Q: The target is a DUF1883 domain-containing protein, with this sequence: MSNFIHSREFLSAGDIVIVECDHQCNVRVMDDANFQDYRRGGQHRYYGGFYQRLPARIAIPHDGYWNTTIDLGGGRANIRYNIGYLKNRAA
The binder is an antibody Fv, numbered straight along each chain, and it starts from these heavy and light chains: VH: QVQLVESGGGLIQPGGSLRLSCAVSGFTFSNYGMTWVRQAPGKGLEWVSVITPLGIIRYADSVVGRFTISRDNSKNTLYLQMNSLRAEDTAVYYCASLGDGNVGGDSIFYWGQGTLVTVSS VL: DIQMTQSPSTLSASVGDRVTITCRASQSILNVLAWYQQKPGKAPKLLIYDADTLQSGVPSRFSGSGSGTEFTLTISSLQPDDFATYYCQQYLNPLVWTFGQGTKVDIK

In silico complex, binder last:
């Protein structure tokens, strides 16, 4: 089991990633390239951050595949969570 | 302390244009998403448009294609360009701030006092 | 879009009464709901956010409850300053906000 929870989804600009978690956590939304860097422990760019209050609600800036991660600052823990999506109004 | 002050309202004929401004002070403007909410006389609150700190923009169906939201972070000012105005656009227009300037932040709202737009022949 | 429906639309009450206003969402909004108070000629004022958290400076006679699709604003003992219109609002979608139609609390 990795030290983070991960979901990859194709999303459009203005779609919303909804993350529920029963613990304060880091929630990051990244393109594929930045997710590879995140996995390697390298520098990466992301949307989101540390959330003291949940749910996290993160808007997608442009179309593409997006990677959502949940972590507790490097540790492993059993947490209850959900990663969901609100789609903007489709064409 | 936080202040949001709207200006630019007035009387305009249908089909006309107005530009609303909202001057913001008391916080780091560039960290906050901003929104316009309107209220027709005697009616409830209606969301109009939002612009996030990262530049993501959305509009209510009733105004899309006619209204343009924008911000100038160097002037701490939010704008609403309203074109092709209709009688149903008559309302008090409120400037408001999103929570802590992040889409995933708190929903702490600061509201301006509003500026009246009247669209009438 | 997430639709918000308040009830009642209007209520009459006396000073000292317990007042309850309900708000129903067309789909779950978790706890991501705010309540606003608006007096005539004034901007709305935030009372409660995240369904049950009082904004700073709001009297403790105001309380909120609910999650999912059903939410309640309660004023435990109505005061003269509380005669106003109250709105609920979902912000689960931070790019598309929806307000309830409002509840006017009138003096009996």
């Amino acid at each position: 089991m990795s030290n983070f929870i991960h979901s990859r989804e194709f999303l459009s600009a203005g779609d919303i990633v909804i993350v529920e978690c029963d613990h304060q956590c880091n929630v990051r939304v990244m393109d594929d390239a930045n997710f590879q860097d995140y996995r390697r422990g390298g520098q990466h760019r992301y949307y989101g951050g540390f959330y003291q209050r949940l749910p996290a609600r993160i808007a997608i800036p442009h179309d593409g595949y997006w990677n959502t991660t949940i972590d507790l600052g490097g540790g492993r823990a059993n947490i209850r969570y959900n990663i969901g999506y609100l789609k903007n109004r489709a064409a | 302390q936080v202040q949001l002050v709207e200006s630019g309202g007035g009387l305009i004929q249908p089909g006309g244009s107005l530009r609303l401004s909202c001057a913001v002070s008391g916080f780091t403007f560039s960290n906050y998403g901003m929104t316009w909410v309107r209220q027709a006389p005697g009616k409830g609150l209606e969301w109009v448009s939002v612009i996030t700190p990262l530049g993501i923009i959305r509009y209510a169906d009733s105004v899309v294609g006619r209204f343009t939201i924008s911000r100038d972070n160097s002037k701490n000012t939010l704008y609403l360009q309203m074109n092709s105005l209709r009688a149903e656009d008559t309302a008090v227009y409120y400037c408001a701030s999103l929570g802590d300037g992040n889409v995933g932040g708190d929903s702490i709202f600061y509201w301006g006092q509003g500026t009246l737009v009247t669209v009438s022949s | 879009d997430i639709q918000m429906t308040q009830s009642p639309s209007t209520l009459s009450a006396s000073v000292g009464d317990r007042v309850t206003i309900t708000c129903r969402a067309s789909q779950s909004i978790l706890n991501v709901l705010a309540w606003y108070q608006q007096k005539p000629g004034k901007a709305p004022k935030l009372l409660i956010y995240d369904a049950d958290t009082l904004q700073s400076g709001v009297p403790s006679r105001f309380s909120g409850s609910g999650s999912g699709t059903e939410f309640t604003l309660t004023i435990s003992s109505l005061q003269p300053d509380d005669f106003a219109t109250y709105y609920c609002q979902q912000y689960l979608n931070p790019l598309v906000w929806t307000f309830g139609q409002g509840t006017k609390v009138d003096i009996k």
Everything that follows, structures and verdicts alike, is computed: "better" or "worse" reflects a predicted interface score, not a measured affinity. Each mutant is compared with the reference, the best design so far, which at first is the starting one. The first mutant pairs heavy Ile56Phe + light Leu92Ile. Heavy Ile56, in the second CDR loop, packs against the target's Ala59; light Leu92, in the third, lies against the target's Ile18 and Leu86. What happens to predicted affinity for the target when both edits are introduced?

A: Predicted affinity falls sharply, so the reference is unchanged. The model finds no placement it trusts for either new side chain. Both edits keep the surface greasy, so polarity is not the problem; a poorer fit of the new shapes is a possible reason. The two edits come together, so neither can be blamed alone.

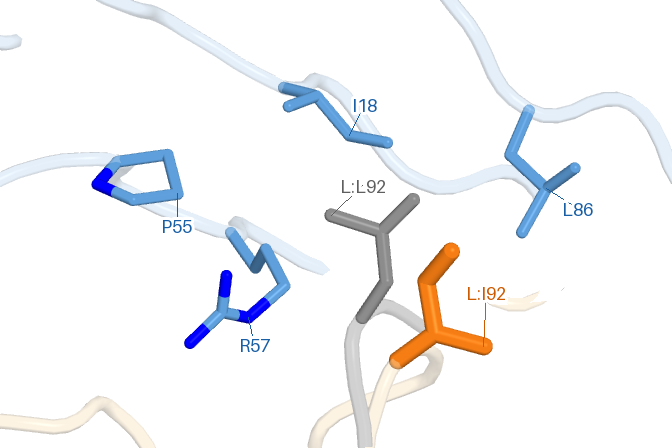
Light Leu92Ile in close-up, with the old side chain gray, the new one orange and the target's Ile18, Pro55, Arg57 and Leu86 blue. Throughout, dashed lines are the polar contacts of just the one model drawn; a bond that most other predictions lack is treated as absent in the text.

Q: Next is light Val32Trp, in the first CDR loop. Val32 is a small side chain resting on the target's Pro55 and Arg57. True or false: relative to the reference, this edit is predicted to favor binding to the target?

A: False; it is predicted to disfavor binding, and by a large margin. The starting design remains the reference. Trp32 has no reliable modelled position, so its contacts cannot be read. Tryptophan is far larger than valine, and probably too bulky for this spot.

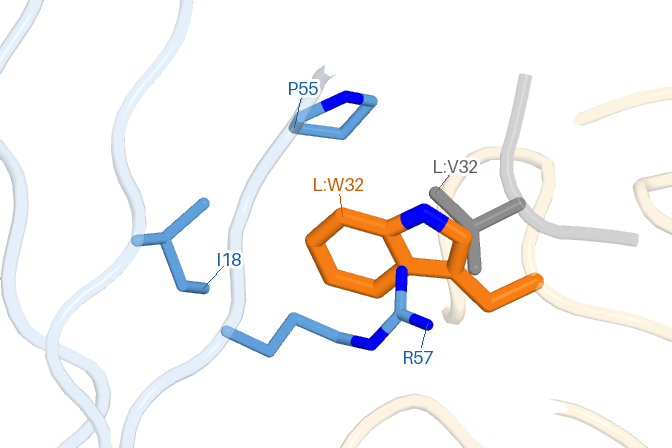
Light Val32Trp, shown with the target's Ile18, Pro55 and Arg57.

Q: Now light Tyr91Ser, in the third CDR loop. Tyr91 does two things in the reference: its backbone hydrogen-bonds to the target's Arg57, and its ring packs on that same arginine. Following the edit, how does the binder compare with the reference in its predicted binding?

A: It is predicted to bind worse than the reference, which stays in place. The pose around Ser91 is too uncertain to say which contacts survive. A likely reason is that serine has no aromatic ring to lay against the arginine.

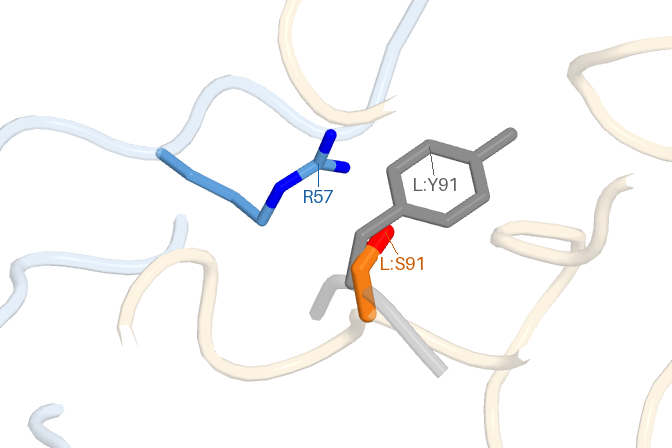
Light Tyr91Ser beside the target's Arg57.

Q: Back to light Leu92, which packs on the target's Ile18 and Leu86. This time the edit is Leu92Asp, alone. True or false: it makes the binder a weaker predicted binder of the target?

A: True, it becomes much weaker by prediction, and leucine is kept. No dependable pose emerges for Asp92. The plain inference is that a negative charge is poorly suited to a place lined by isoleucine and leucine.

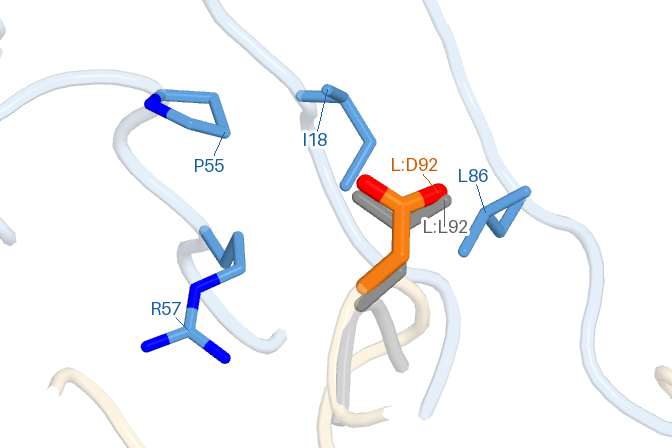
Light Leu92Asp, laid onto the earlier design's pose, with the target's Ile18, Pro55, Arg57 and Leu86.

Q: The next mutant combines heavy Gly104Phe + light Leu92Glu. Gly104, in the heavy chain's third CDR loop, has no steady contact with the target; Leu92 has the greasy contacts already described. What happens to predicted affinity?

A: It drops steeply, and neither edit is carried forward. Both new residues lack a trustworthy placement. Glutamate brings the same charge as aspartate to the same greasy surroundings, which may be part of the trouble, but the bulky phenylalanine arrives with it and the two effects cannot be separated.

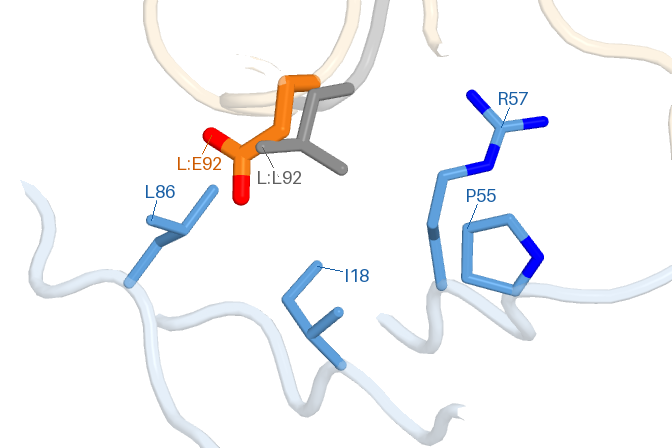
Light Leu92Glu, laid onto the earlier design's pose, with the target's Ile18, Pro55, Arg57 and Leu86.

Q: Consider light Leu30Pro + light Tyr91Asp. Leu30, in the first CDR loop, packs on the target's Glu20 and Pro55; Tyr91 has its backbone bond and its ring on Arg57. True or false: the pair is predicted to favor binding, relative to the reference?

A: False; it is predicted to disfavor binding strongly, and the reference holds. Neither replacement can be placed with confidence. An aspartate near Arg57 sounds attractive on charge alone, yet it does not rescue this mutant. One possible reason is the loss of two sizeable side chains at once, though their shares are unknown.

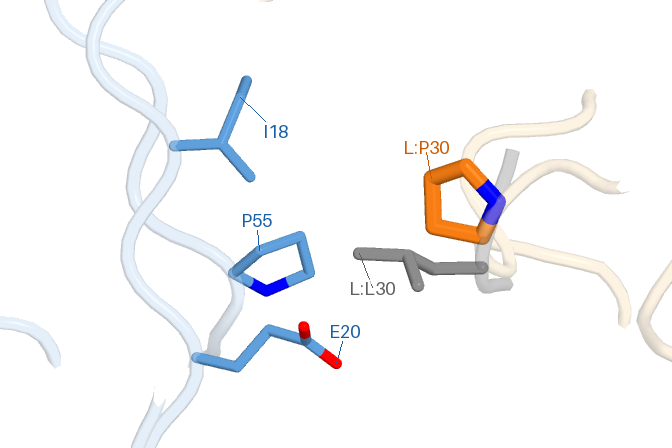
Light Leu30Pro, laid onto the earlier design's pose, with the target's Ile18, Glu20 and Pro55.

Q: Light Leu92 again, now as Leu92Pro on its own. Proline is nonpolar, like the leucine that sits on Ile18 and Leu86. How does this mutant compare with the reference in predicted binding?

A: It is predicted to bind far worse, so Leu92 stays. The modelled position of Pro92 is not reliable. Being nonpolar is evidently not enough here; proline's small, rigid ring probably cannot stand in for leucine's longer, flexible chain.

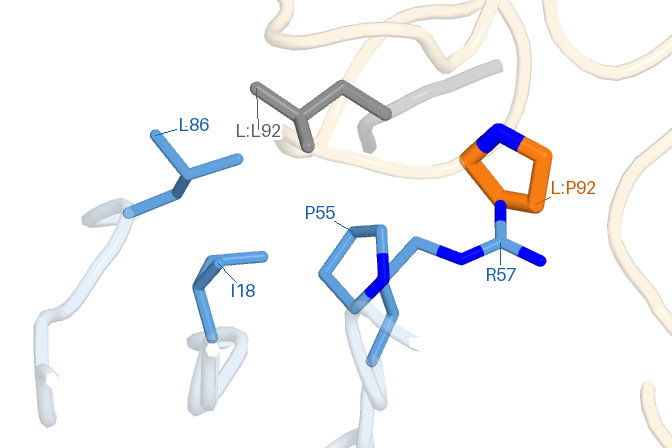
Light Leu92Pro, laid onto the earlier design's pose, with the target's Ile18, Pro55, Arg57 and Leu86.

Q: Light Leu30Phe changes the residue that packs on the target's Glu20 and Pro55, exchanging one greasy side chain for a larger, aromatic one. True or false: it makes the binder a weaker predicted binder?

A: False; predicted binding barely shifts, and the reference is kept as it was. Phe30 holds on to Glu20 and Pro55 and adds Ile18. Nearby, light Asp50 now packs on the target's Arg53 and light Leu92 on Arg57, while light Asn93 lets go of Leu86. The gains and the loss may roughly cancel.

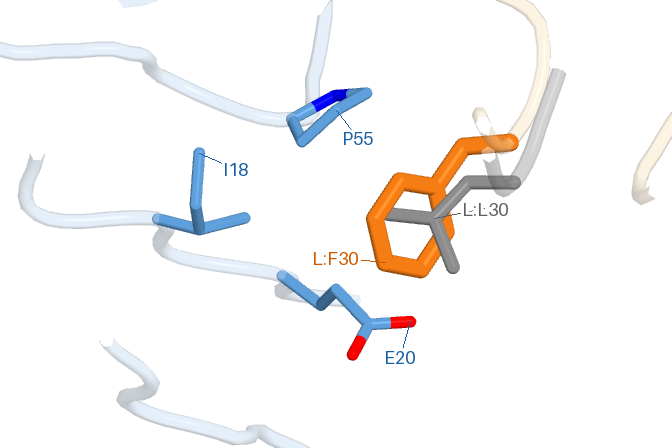
Light Leu30Phe with the target's Ile18, Glu20 and Pro55.

Q: The next mutant has two heavy-chain edits, Gly33Leu + Pro53Tyr, in the first and second CDR loops. Neither old residue has a steady contact with the target. What happens to predicted affinity?

A: Predicted affinity rises, and both edits are carried into a new reference. Leu33 and Tyr53 still do not touch the target steadily. The changes appear elsewhere: heavy Asn102 now packs on the target's Tyr51 and light Leu92 adds Arg57, while the backbone bond from heavy Gly105 to Arg57 disappears. The effect may be indirect, but the contacts do not settle why, or which edit matters.

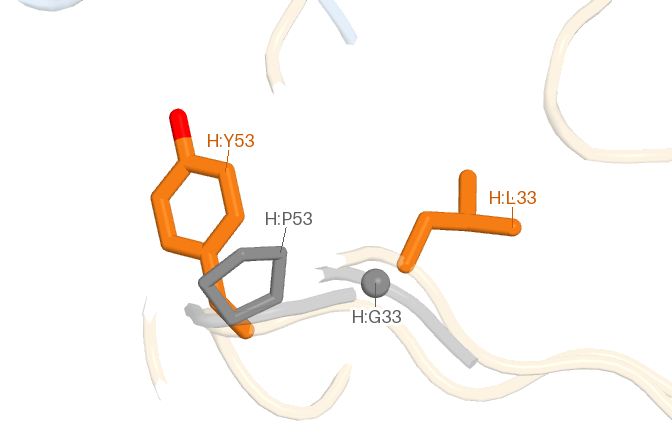
Heavy Gly33Leu and Pro53Tyr, with no target residue close enough to be drawn.

Q: Against that new reference comes heavy Asn102Pro + light Tyr91Ser. Asn102, in the heavy chain's third CDR loop, packs on the target's Tyr51; Tyr91 still packs on Arg57 and bonds to it through its backbone. True or false: this pair is predicted to favor binding?

A: False; it is predicted to disfavor binding, and the reference stands. Pro102 loses Tyr51. Ser91 keeps the backbone bond to Arg57 and adds a side-chain one, and heavy Val103 and Gly104 pick up contacts with the target's Gln52. These additions do not make up the difference, perhaps because the packing lost on Tyr51 and Arg57 counts for more.

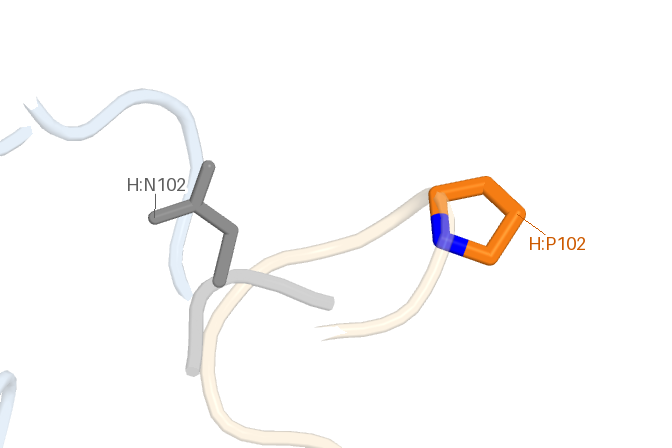
Heavy Asn102Pro, with the old binder laid onto the new pose and no target residue close enough to be drawn.

Q: Now heavy Val103Asp + light Val32Phe. Heavy Val103 has no steady target contact in the current reference, while light Val32 rests on Pro55 and Arg57. How does the mutant compare with the reference in predicted binding?

A: It is predicted to bind far worse, and nothing is carried forward. Neither new residue has a credible pose. Phenylalanine, like tryptophan before it, may be too large at light position 32, but the new charge at heavy 103 could also contribute.

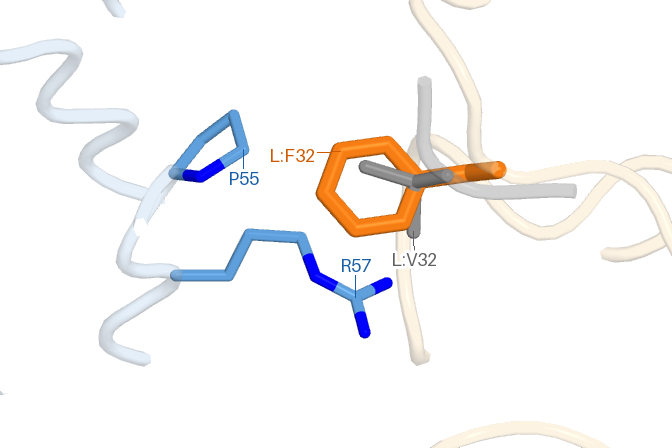
Light Val32Phe with the target's Pro55 and Arg57.

Q: Two neighbors in the light chain's third CDR loop change together: Leu92Tyr + Asn93Met. Leu92 packs on the target's Ile18, Arg57 and Leu86; Asn93 packs on Leu86 and hydrogen-bonds to Asn88. True or false: the mutant is a weaker predicted binder?

A: True, it is predicted to be much weaker, and both original residues remain. The model cannot place either replacement reliably. Methionine cannot offer the hydrogen bond that asparagine makes, which may be one cost; the tyrosine's share is unknown.

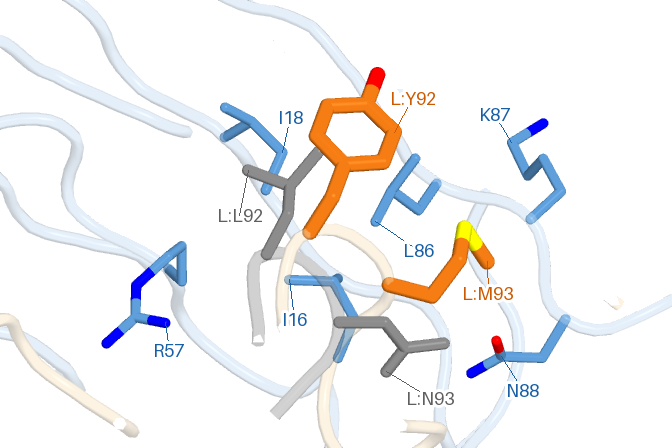
Light Leu92Tyr and Asn93Met, laid onto the earlier design's pose, with the target's Ile16, Ile18, Arg57, Leu86, Lys87 and Asn88.

Q: Light Tyr91Ala + light Leu95Met comes next. Tyr91 has its ring and backbone on Arg57; Leu95, further along the same loop, packs on the target's Gly14 and Ile16. What happens to predicted affinity?

A: It falls, and the reference is retained. Ala91 keeps only the backbone bond to Arg57. Met95 stays on Ile16 and reaches Asn88 but leaves Gly14, and light Val32 and Pro94 both lose their packing on Arg57. Less cover over Arg57 is a plausible reason, though the edits are not separated.

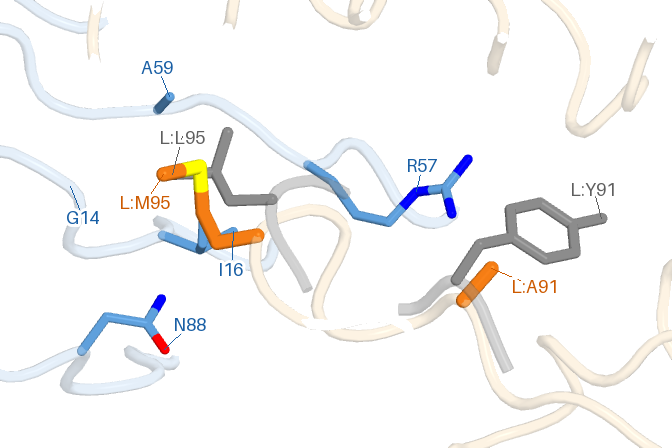
Light Tyr91Ala and Leu95Met with the target's Gly14, Ile16, Arg57, Ala59 and Asn88.

Q: Light Tyr91Leu tests the same position alone, with a side chain that is greasy and fairly large but not aromatic. True or false: it is predicted to favor binding relative to the reference?

A: False; it is predicted to disfavor binding, so tyrosine stays. Leu91 keeps the backbone bond to Arg57 but not the packing. Light Pro94 also comes off Arg57, and light Asn93 loses its bond to Asn88. The likely lesson is that size and grease do not replace an aromatic ring here.

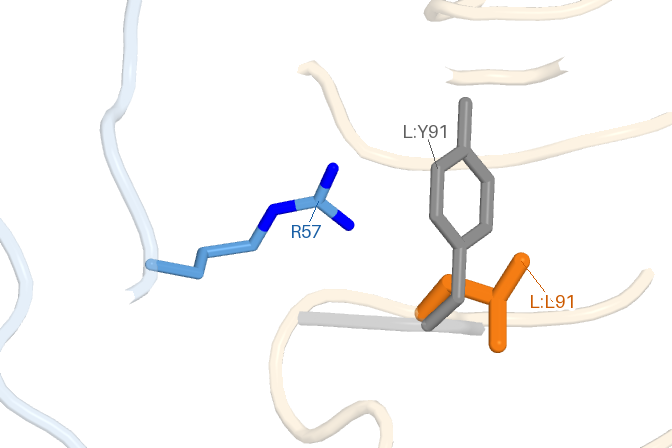
Light Tyr91Leu beside the target's Arg57.

Q: Heavy Leu54Pro is in the second CDR loop, where Leu54 packs on the target's Tyr47. How does the mutant compare with the reference in predicted binding?

A: It is predicted to bind better, and Pro54 joins Leu33 and Tyr53 in the new reference. Pro54 still packs on Tyr47, so that contact survives with a smaller nonpolar side chain. The only other listed change is a loss, light Asn93's bond to Asn88, so the contacts do not explain the gain.

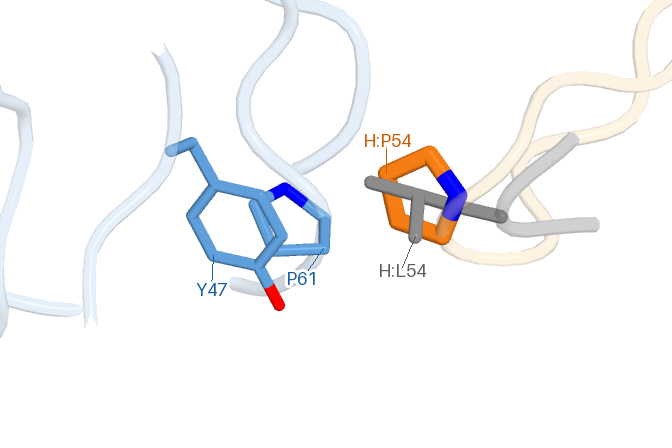
Heavy Leu54Pro with the target's Tyr47 and Pro61.

Q: Light Val32Ile makes a much gentler change than the aromatic edits at this position. Val32 packs on Pro55 and Arg57. True or false: it makes the binder a weaker predicted binder?

A: True, it is predicted to be weaker, and valine is kept. Ile32 touches the same two target residues, but light Asn93 loses its packing on Leu86. Even a little extra bulk may be unwelcome here.

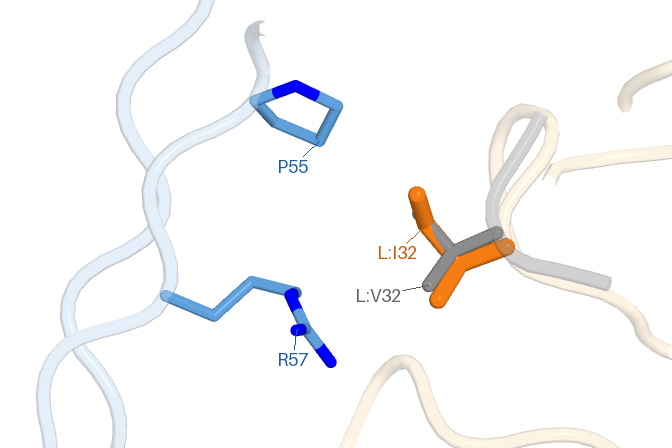
Light Val32Ile with the target's Pro55 and Arg57.

Q: Light Pro94Leu is in the third CDR loop, where Pro94 packs on the target's Ile16 and Arg57. What happens to predicted affinity when it is introduced?

A: Predicted affinity rises, and Leu94 is carried forward. Leu94 keeps Arg57 but gives up Ile16, and light Tyr91 loses its ring packing on Arg57. In return, heavy Arg58 packs on the target's Ala91, and light Asn93 regains its bond to Asn88. Those gains may outweigh the losses.

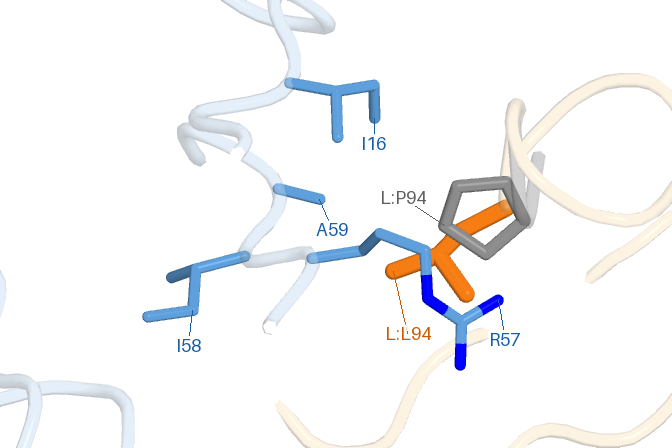
Light Pro94Leu with the target's Ile16, Arg57, Ile58 and Ala59.

Q: Which design is the best overall, and what does it carry?

A: It is this last mutant, with heavy Gly33Leu, Pro53Tyr and Leu54Pro plus light Pro94Leu. It is predicted to be far better than the start, with a confidently modelled interface. Its chains are: VH: QVQLVESGGGLIQPGGSLRLSCAVSGFTFSNYLMTWVRQAPGKGLEWVSVITYPGIIRYADSVVGRFTISRDNSKNTLYLQMNSLRAEDTAVYYCASLGDGNVGGDSIFYWGQGTLVTVSS VL: DIQMTQSPSTLSASVGDRVTITCRASQSILNVLAWYQQKPGKAPKLLIYDADTLQSGVPSRFSGSGSGTEFTLTISSLQPDDFATYYCQQYLNLLVWTFGQGTKVDIK

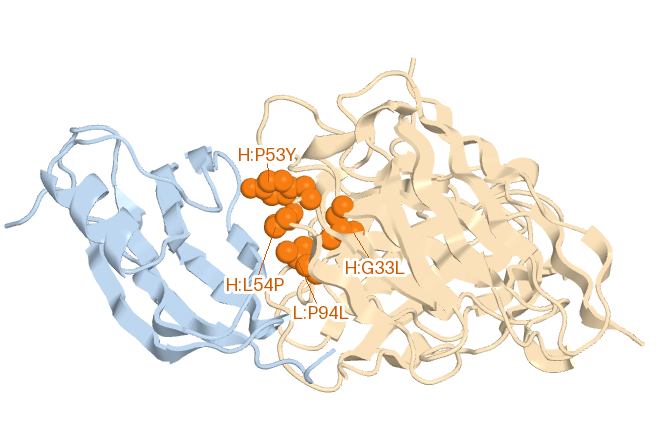
The whole final complex, with the target pale blue, the binder pale orange and the side chains that differ from the start as orange spheres.

Q: What does this target want from a binder?

A: The predictions favor a greasy light-chain surface with well-placed polar partners around it. Light position 92 wants leucine, against Ile18 and Arg57: aspartate and proline each fail alone, and isoleucine, glutamate and tyrosine fail in company. Light 32 wants something as small as valine, since isoleucine is worse alone, as is tryptophan by a wider margin. Light 30 accepts leucine or phenylalanine on Glu20 and Pro55.

Light 91 favors tyrosine. Serine and leucine are each worse alone, although in the final design the tyrosine touches Arg57 only through its backbone. Light 94 favors leucine over proline, and light 95 keeps leucine on Gly14 and Ile16. Light Asn93 serves both Leu86 and Asn88.

Charge belongs where the target offers a partner: light Asp50 pairs with Arg53, and heavy Asp61 with Arg89. Heavy Arg58 hydrogen-bonds to the backbone of Ala13 and Arg89. On the heavy chain, Pro54 suits Tyr47, Ile56 covers Ala59 and Pro61, and Asn102 meets Tyr51. Leu33 and Tyr53 help as a pair, for reasons the contacts leave open.

What the predictions advise against is acid at light 92, extra bulk at light 32, and giving up the tyrosine at light 91.